The target was a GrpB family protein from Candidatus Saccharibacteria.

Target sequence: MSVIVKEYSSKLIERFTQEKYRLSKLLPTDIKIEHVGSSAVFIGGKNIIDILIGVPKRKDMIFIKNILTKNGYFEGSDNHEDRIFLANTKEETGEGDFHVHICPIKEESYENFIILRNFLKNNPEKAQEYLKKKYEFAKEANFDRKKYKALKSAYVSKLLVEAKK

Starting binder: MREELEEMIEVIDEFLEQYEESEDGEEFFQWLANSEAFDKFMKLFKKIGGPDVFEDVLMQEAEDLEELAERLAERLKEYKKFVEEKLKKQ

The predicted pose of the binder on its target:
Amino acid sequence: MSVIVKEYSSKLIERFTQEKYRLSKLLPTDIKIEHVGSSAVFIGGKNIIDILIGVPKRKDMIFIKNILTKNGYFEGSDNHEDRIFLANTKEETGEGDFHVHICPIKEESYENFIILRNFLKNNPEKAQEYLKKKYEFAKEANFDRKKYKALKSAYVSKLLVEAKK
Amino acid sequence: MREELEEMIEVIDEFLEQYEESEDGEEFFQWLANSEAFDKFMKLFKKIGGPDVFEDVLMQEAEDLEELAERLAERLKEYKKFVEEKLKKQ
């Protein structure tokens, strides 16, 4: 068990580091690049590598998005004033896909990614509970992506309230 | 460029200190992945130039993160010498 988990963790952090290096060469130096999501918490799975890209101001989000779409990323459909989503494939293919979230550094959209990551890293039992809940949500949603996102979002909101105490 | 070279030496020393303080390569890379030191290194490297420490290390297959961390530490020591020599010529 521990050997398998460590091996997966090594591959994920290696892949993230390679992509962070590549993105660092492409993007302006005032851009933050953070490893977030479950793969950054080093709990099992061969899932998506989530990258948080922090920009100084909301107006910078479009500029950074345009660089990414010319460099291997595809803009998703679930965008907001304070968050743009991209993935390195048009379809979710599983292991090794990169998901990029562009958020303004000083806003809640950015801060919540960091707070959640750090909370789960410092509370391994909560990280394991979250992983278990994600499997439960996937079963309950029965392949309905909107339902899955709603269940996950509600649970994440509760985790964030706890993390901010 | 004197200030940038001095600052780069400080950043490299931070990397090397963290490498020595980490229990293993996994702990080192977990720190590295989200460190302000990495971001500062890249900013300074764009201005200073020279041998590309991360490209050389990251392009080669490693057996594990410990080997990767050792390679990175060795290349950082070499790059530090490059920076120190460039600083002497300022």
């Amino acid at each position: 068990m521990s050997v398998i988990v460590k091996e997966y963790s090594s591959k994920l952090i290696e892949r993230f580091t390679q992509e962070k290096y590549r993105l660092s060469k492409l993007l302006p130096t005032d851009i933050k690049i953070e490893h977030v999501g479950s793969s950054a918490v080093f709990i099992g799975g061969k899932n998506i590598i989530d990258i948080l890209i922090g920009v100084p101001k909301r107006k910078d989000m479009i500029f950074i998005k345009n660089i990414l779409t010319k460099n291997g990323y595809f803009e998703g459909s679930d965008n907001h004033e304070d968050r743009i989503f991209l993935a390195n494939t048009k379809e979710e293919t599983g292991e090794g896909d990169f998901h990029v979230h562009i958020c303004p550094i000083k806003e809640e959209s950015y801060e919540n990614f960091i707070i959640l990551r750090n909370f789960l890293k410092n509370n391994p039992e909560k990280a394991q509970e979250y992983l278990k809940k994600k499997y439960e949500f996937a079963k309950e949603a029965n392949f309905d992506r909107k339902k899955y996102k709603a269940l996950k979002s509600a649970y994440v909101s509760k985790l964030l309230v706890e993390a901010k105490k | 460029m004197r200030e940038e070279l001095e600052e780069m030496i400080e950043v490299i020393d931070e990397f090397l200190e963290q490498y020595e303080e980490s229990e293993d390569g996994e702990e080192f890379f977990q720190w590295l992945a989200n460190s302000e030191a990495f971001d500062k290194f890249m900013k300074l490297f764009k201005k200073i130039g020279g041998p590309d420490v991360f490209e050389d290390v990251l392009m080669q297959e490693a057996e594990d993160l410990e080997e990767l961390a050792e390679r990175l530490a060795e290349r950082l020591k070499e790059y530090k010498k490059f920076v120190e020599e460039k600083l002497k010529k300022q």

All structures were computer models, and every effect on binding was predicted from them rather than measured.

The first candidate combined the binder swaps Q30D, N34D and K43Y, and predicted binding was greatly reduced. N34, in helix 2, had hydrogen-bonded to target R117 and the backbone of target H35, while K43, in helix 3, had rested against target T29. Q30 had no lasting partner. The new complex could not be modelled reliably, so no single swap could be blamed.

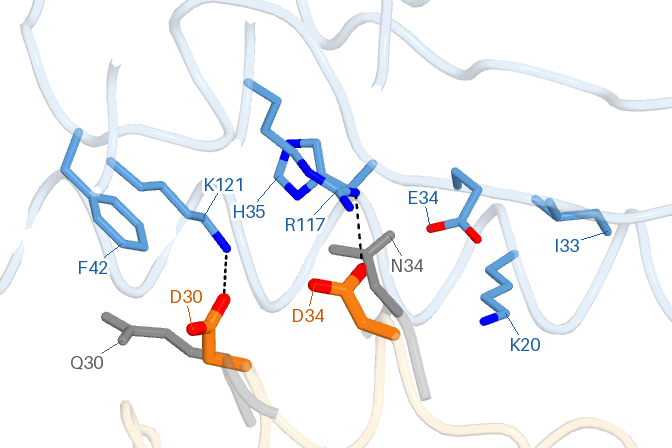
Binder swaps N34D and Q30D, with old side chains gray, new ones orange, and target residues including H35, F42 and R117 blue. Only one of the repeated predictions is pictured each time, with dashes for its possible hydrogen bonds; the text follows the consensus of the predictions, so the two can differ.

With Q30E and E36K, predicted affinity fell far below that of the starting design, which remained the reference. Neither binder position had held a steady contact and the candidate's placement was uncertain, leaving the loss unexplained.

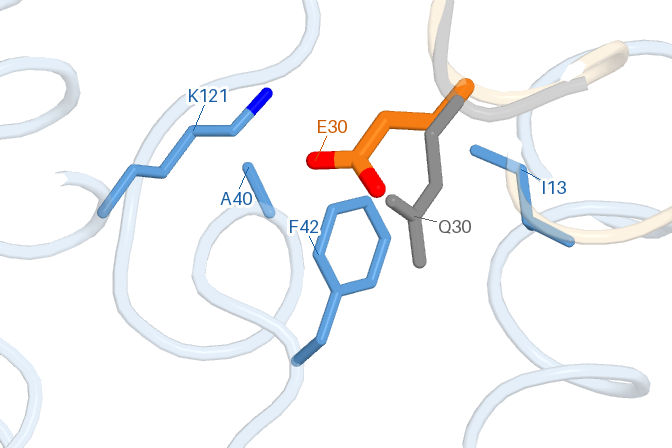
Q30E overlaid on the reference, with target I13, F42 and K121.

Q30M, D39K and E55T together were predicted to impair binding severely. Binder D39 and E55, in helices 3 and 4, had formed salt bridges with target K20 and K25, respectively. No dependable pose emerged, but removing both acids and setting a positive charge opposite a lysine was a plausible cause.

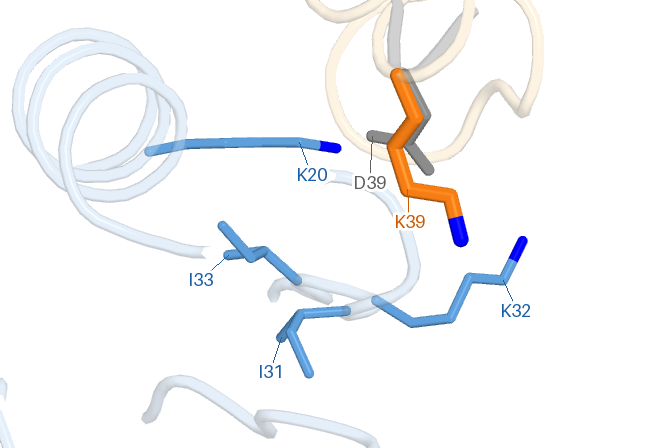
D39K overlaid on the reference, with target K20 and K32.

A candidate bearing K46G, E55Q and L65V was far inferior by the score. Binder K46 had hydrogen-bonded to the target backbone at S24 and L27, and L65, in helix 5, had lain against target S10 and I13. Glycine could not replace the lysine's reach, nor glutamine the charge facing target K25. Either may have mattered, although the model gave no trustworthy arrangement to inspect.

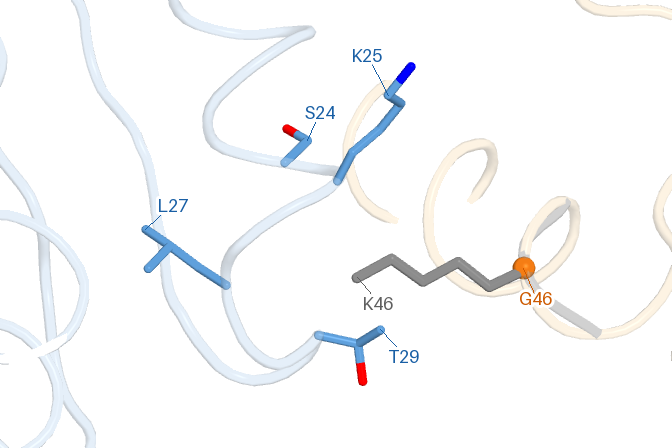
K46G overlaid on the reference, with target S24, K25, L27 and T29.

When N34Q was paired with F54Y, predicted binding was reduced. The longer amide still touched target R117 but lost the hydrogen bonds to it and to the H35 backbone, and binder E26 lost its bond to target S9. Tyrosine, in helix 4, met target Y21 as phenylalanine had. The missing bonds offered an explanation without ruling out a cost from the tyrosine.

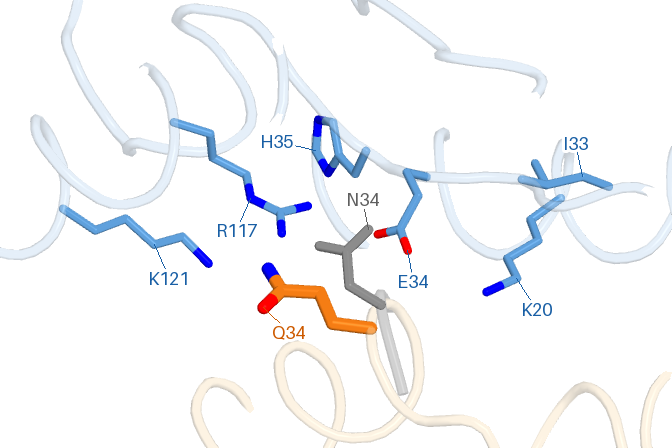
N34Q with target E34, H35 and R117.

Predicted affinity fell steeply with F54W and L68E. Binder F54 had leaned on target Y21, and L68, in helix 5, on target E14. Crowding by the larger ring and repulsion between glutamates were both possible, but the binder could not be placed with confidence.

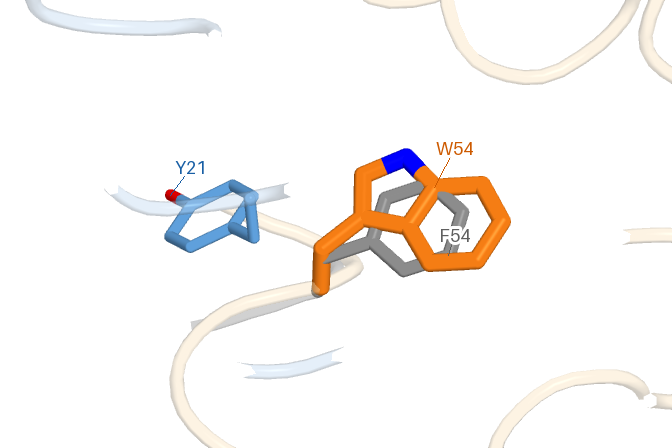
F54W overlaid on the reference, with target Y21.

Q30Y and S35L were predicted to impair binding greatly. Binder Q30 had lacked a steady partner, and the loop residue S35 had only grazed target K20. With no reliable model of the new interface, such sparse contacts did not account for the result.

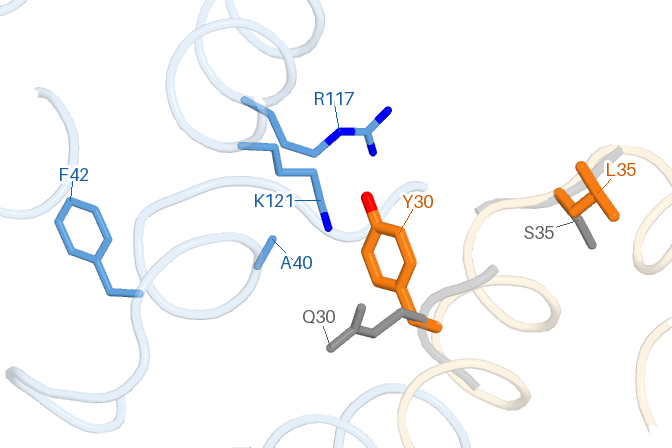
Q30Y and S35L with target A40, F42, R117 and K121.

The single swap D52H left predicted binding sharply reduced. From a binder loop, D52 had both touched and hydrogen-bonded to target Y21, whereas the histidine variant found no well-defined position. This suggested that a compact hydrogen-bond acceptor with a negative charge suited the site better than a largely neutral ring.

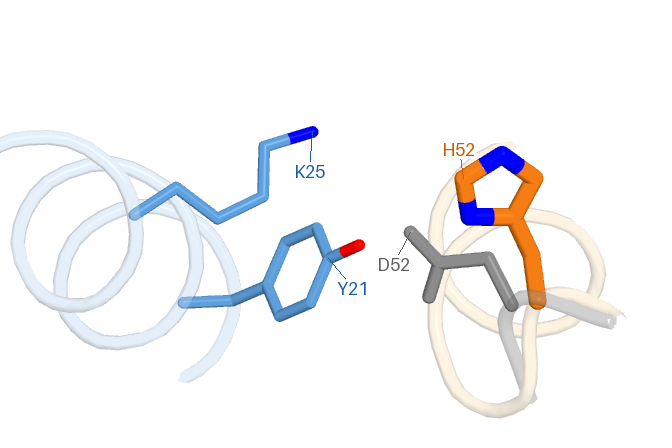
D52H overlaid on the reference, with target Y21 and K25.

With F54L alone, predicted affinity rose, and this candidate became the reference. Leucine contacted target Y21 just as phenylalanine had, so no new partner explained the gain. A smaller aliphatic group may have fitted the ring more comfortably, a reading consistent with the earlier tyrosine and tryptophan candidates, though each of those carried another swap.

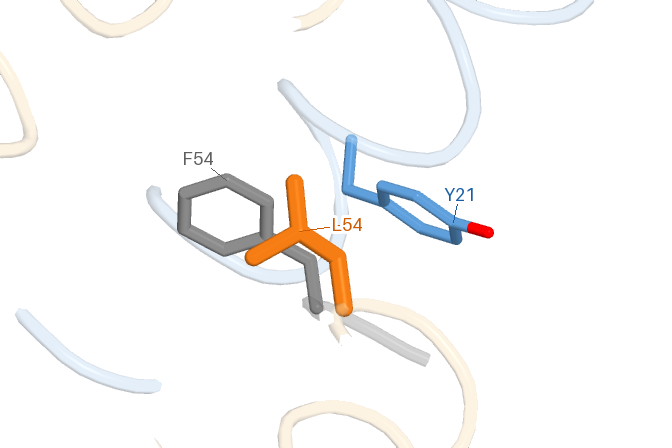
F54L with target Y21.

The helix 3 swaps M42W, K43R and K46M were inferior to the new reference by the score. The original residues had covered target Y21, S24 and T29, with K46 also bonding to the target backbone. The binder now sat differently: W42 met target K132 and Y135, M46 met target Q128 and L131, and R43 had no stable partner. Losing the lysine's bonds while adding hydrophobic bulk may have encouraged the move.

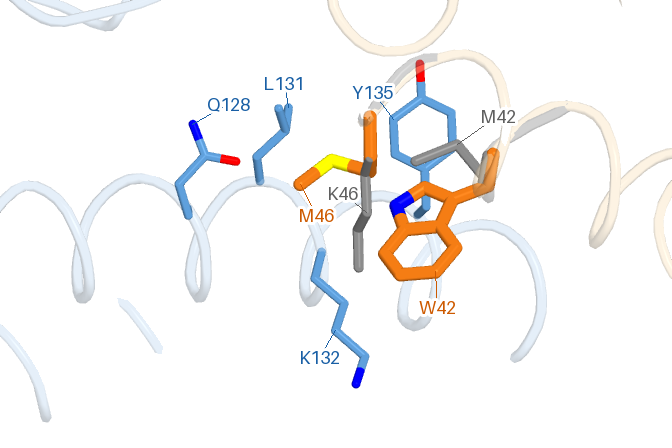
K46M and M42W in superimposed binders, with target Q128, L131, K132 and Y135.

A33P with P51F was predicted to improve binding, and both swaps were carried forward. In helix 2, P33 kept alanine's contact with target F16 and its backbone hydrogen bond to target K20, and also reached T17 on the target. Binder F51, in a loop, made no steady contact, like the proline before it, and L65 lost touch with target I13. The added packing by the P33 ring was a plausible benefit, but an indirect effect of the loop swap remained possible.

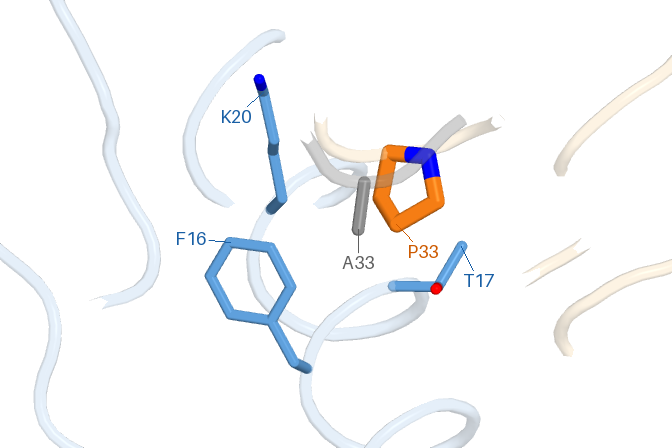
A33P with target F16, T17 and K20.

For L32F, E55D and E61P, predicted binding was improved, and all three entered the reference. In helix 2, F32 reached target T17, where leucine had made no lasting contact. The shorter acid D55 retained the salt bridge to target K25 and the packing on target Y21, adding a backbone hydrogen bond with the latter. Loop position 61 stayed out of contact, while target I13 regained binder L65 and lost binder Q30. A closer fit along the target helix seemed likely, though no swap was tested alone.

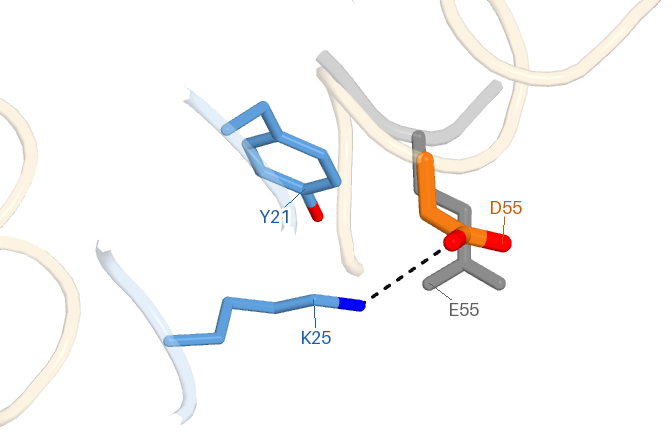
E55D with target Y21 and K25.

F32K made predicted affinity fall sharply. The binder's phenyl ring had lain against target T17, and with lysine no convincing complex formed. Since leucine had been tolerated without that contact, the position probably needed hydrophobic character, perhaps partly to support the binder's own fold.

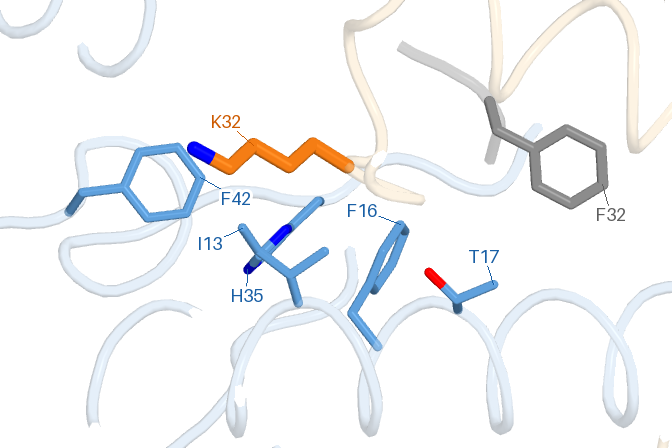
F32K overlaid on the reference, with target I13, F16 and T17.

The combination F32R, K43V and L65M proved far inferior by the score. The binder adopted another pose, in which these positions lost their respective contacts with target T17, T29 and the patch of S10, I13 and E14, and found no steady replacements. A charge at position 32 was again suspect, although the other swaps could have contributed.

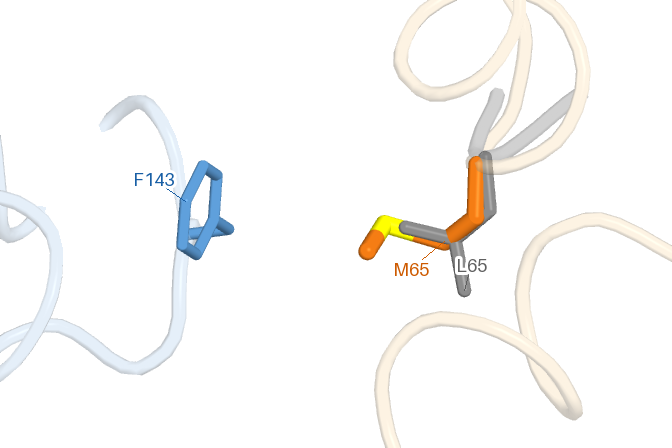
L65M in superimposed binders, with target F143.

After M59F, predicted binding was essentially unchanged, and the reference was kept. At this helix 4 position, both side chains lay against target Q18 and Y21, so the aromatic ring apparently offered little beyond what flexible methionine supplied.

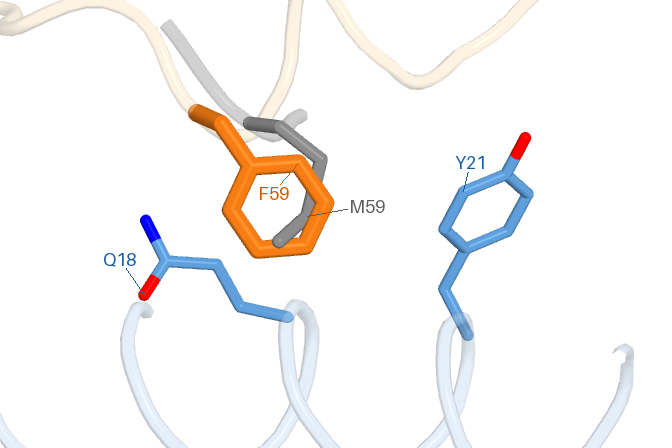
M59F with target Q18 and Y21.

Pairing M59F with Q60E left predicted affinity about level, and neither swap was adopted. Binder F59 again met target Q18 and Y21, and loop position 60 remained unengaged. Elsewhere, binder D24 gained a salt bridge to target K6, and D55 exchanged its backbone hydrogen bond with target Y21 for a side-chain one. The extra ion pair came with no evident net advantage.

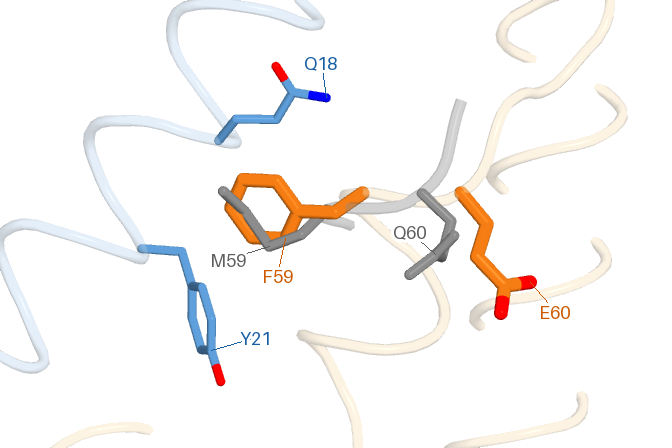
M59F and Q60E with target Q18 and Y21.

Q30E on its own was comparable to the reference by the score and was not retained. Binder Q30 had by now come to rest against target F42, whereas glutamate only brushed target I13 and F42, suggesting that this packing contributed little by itself.

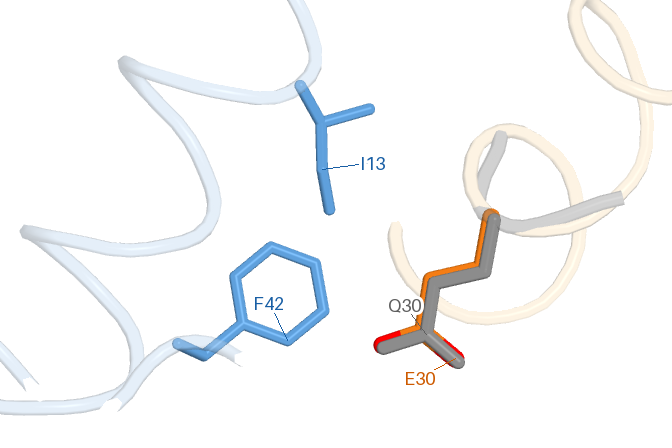
Q30E with target I13 and F42.

When Q30E and M59F were combined, predicted binding was greatly reduced. The binder shifted, leaving E30 without a steady partner and bringing F59 against target I48, E92 and H99, with a backbone hydrogen bond to target R145. Binder D55 lost its polar links to target Y21 and K25, and L65 parted from target I13. The contacts did not reveal why two separately tolerated swaps should displace the binder together.

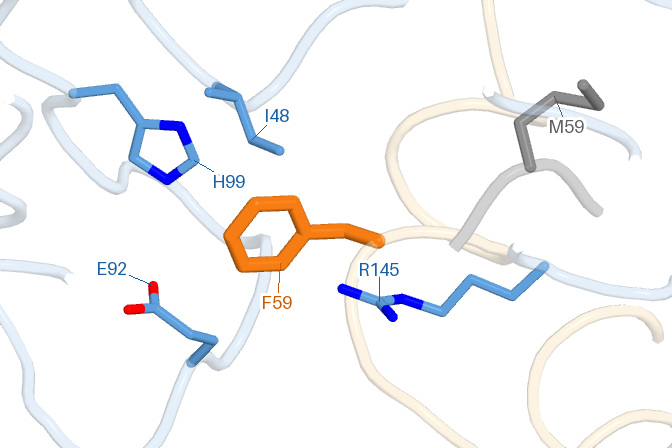
M59F in superimposed binders, with target I48, E92, H99 and R145.

The best design overall carried L32F, A33P, P51F, F54L, E55D and E61P. Its interface was modelled with confidence, and its predicted binding was greatly improved over the start.

Final binder: MREELEEMIEVIDEFLEQYEESEDGEEFFQWFPNSEAFDKFMKLFKKIGGFDVLDDVLMQPAEDLEELAERLAERLKEYKKFVEEKLKKQ

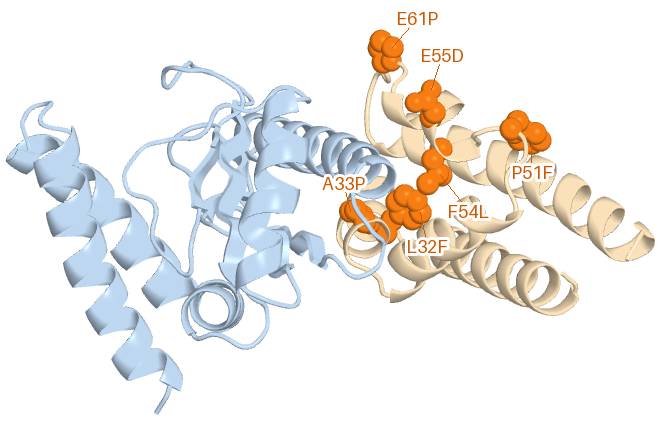
The final complex, with the target pale blue, the binder pale orange, and side chains that differ from the start as orange spheres.

The predictions favored nonpolar packing along the target helix from I13 to K25, centred on T17 and Y21. Against target T17, the preferred binder placed a hydrophobic ring at 32 and proline at 33, though both arrived with other swaps. Around target Y21, it used leucine in preference to phenylalanine at 54, supported by F38, M42, L58 and M59, while binder L65 covered target I13.

The favored polar partners were binder acids at 39, 52 and 55, facing target K20, Y21 and K25, and a lysine at 46 reaching the target backbone. The clearest things to avoid were lysine at 32 and histidine at 52, with weaker evidence, from combined swaps, against reversing the charge at 39, removing K46 or enlarging residue 54. Swaps that appeared harmless separately, such as Q30E and M59F, still needed to be evaluated together.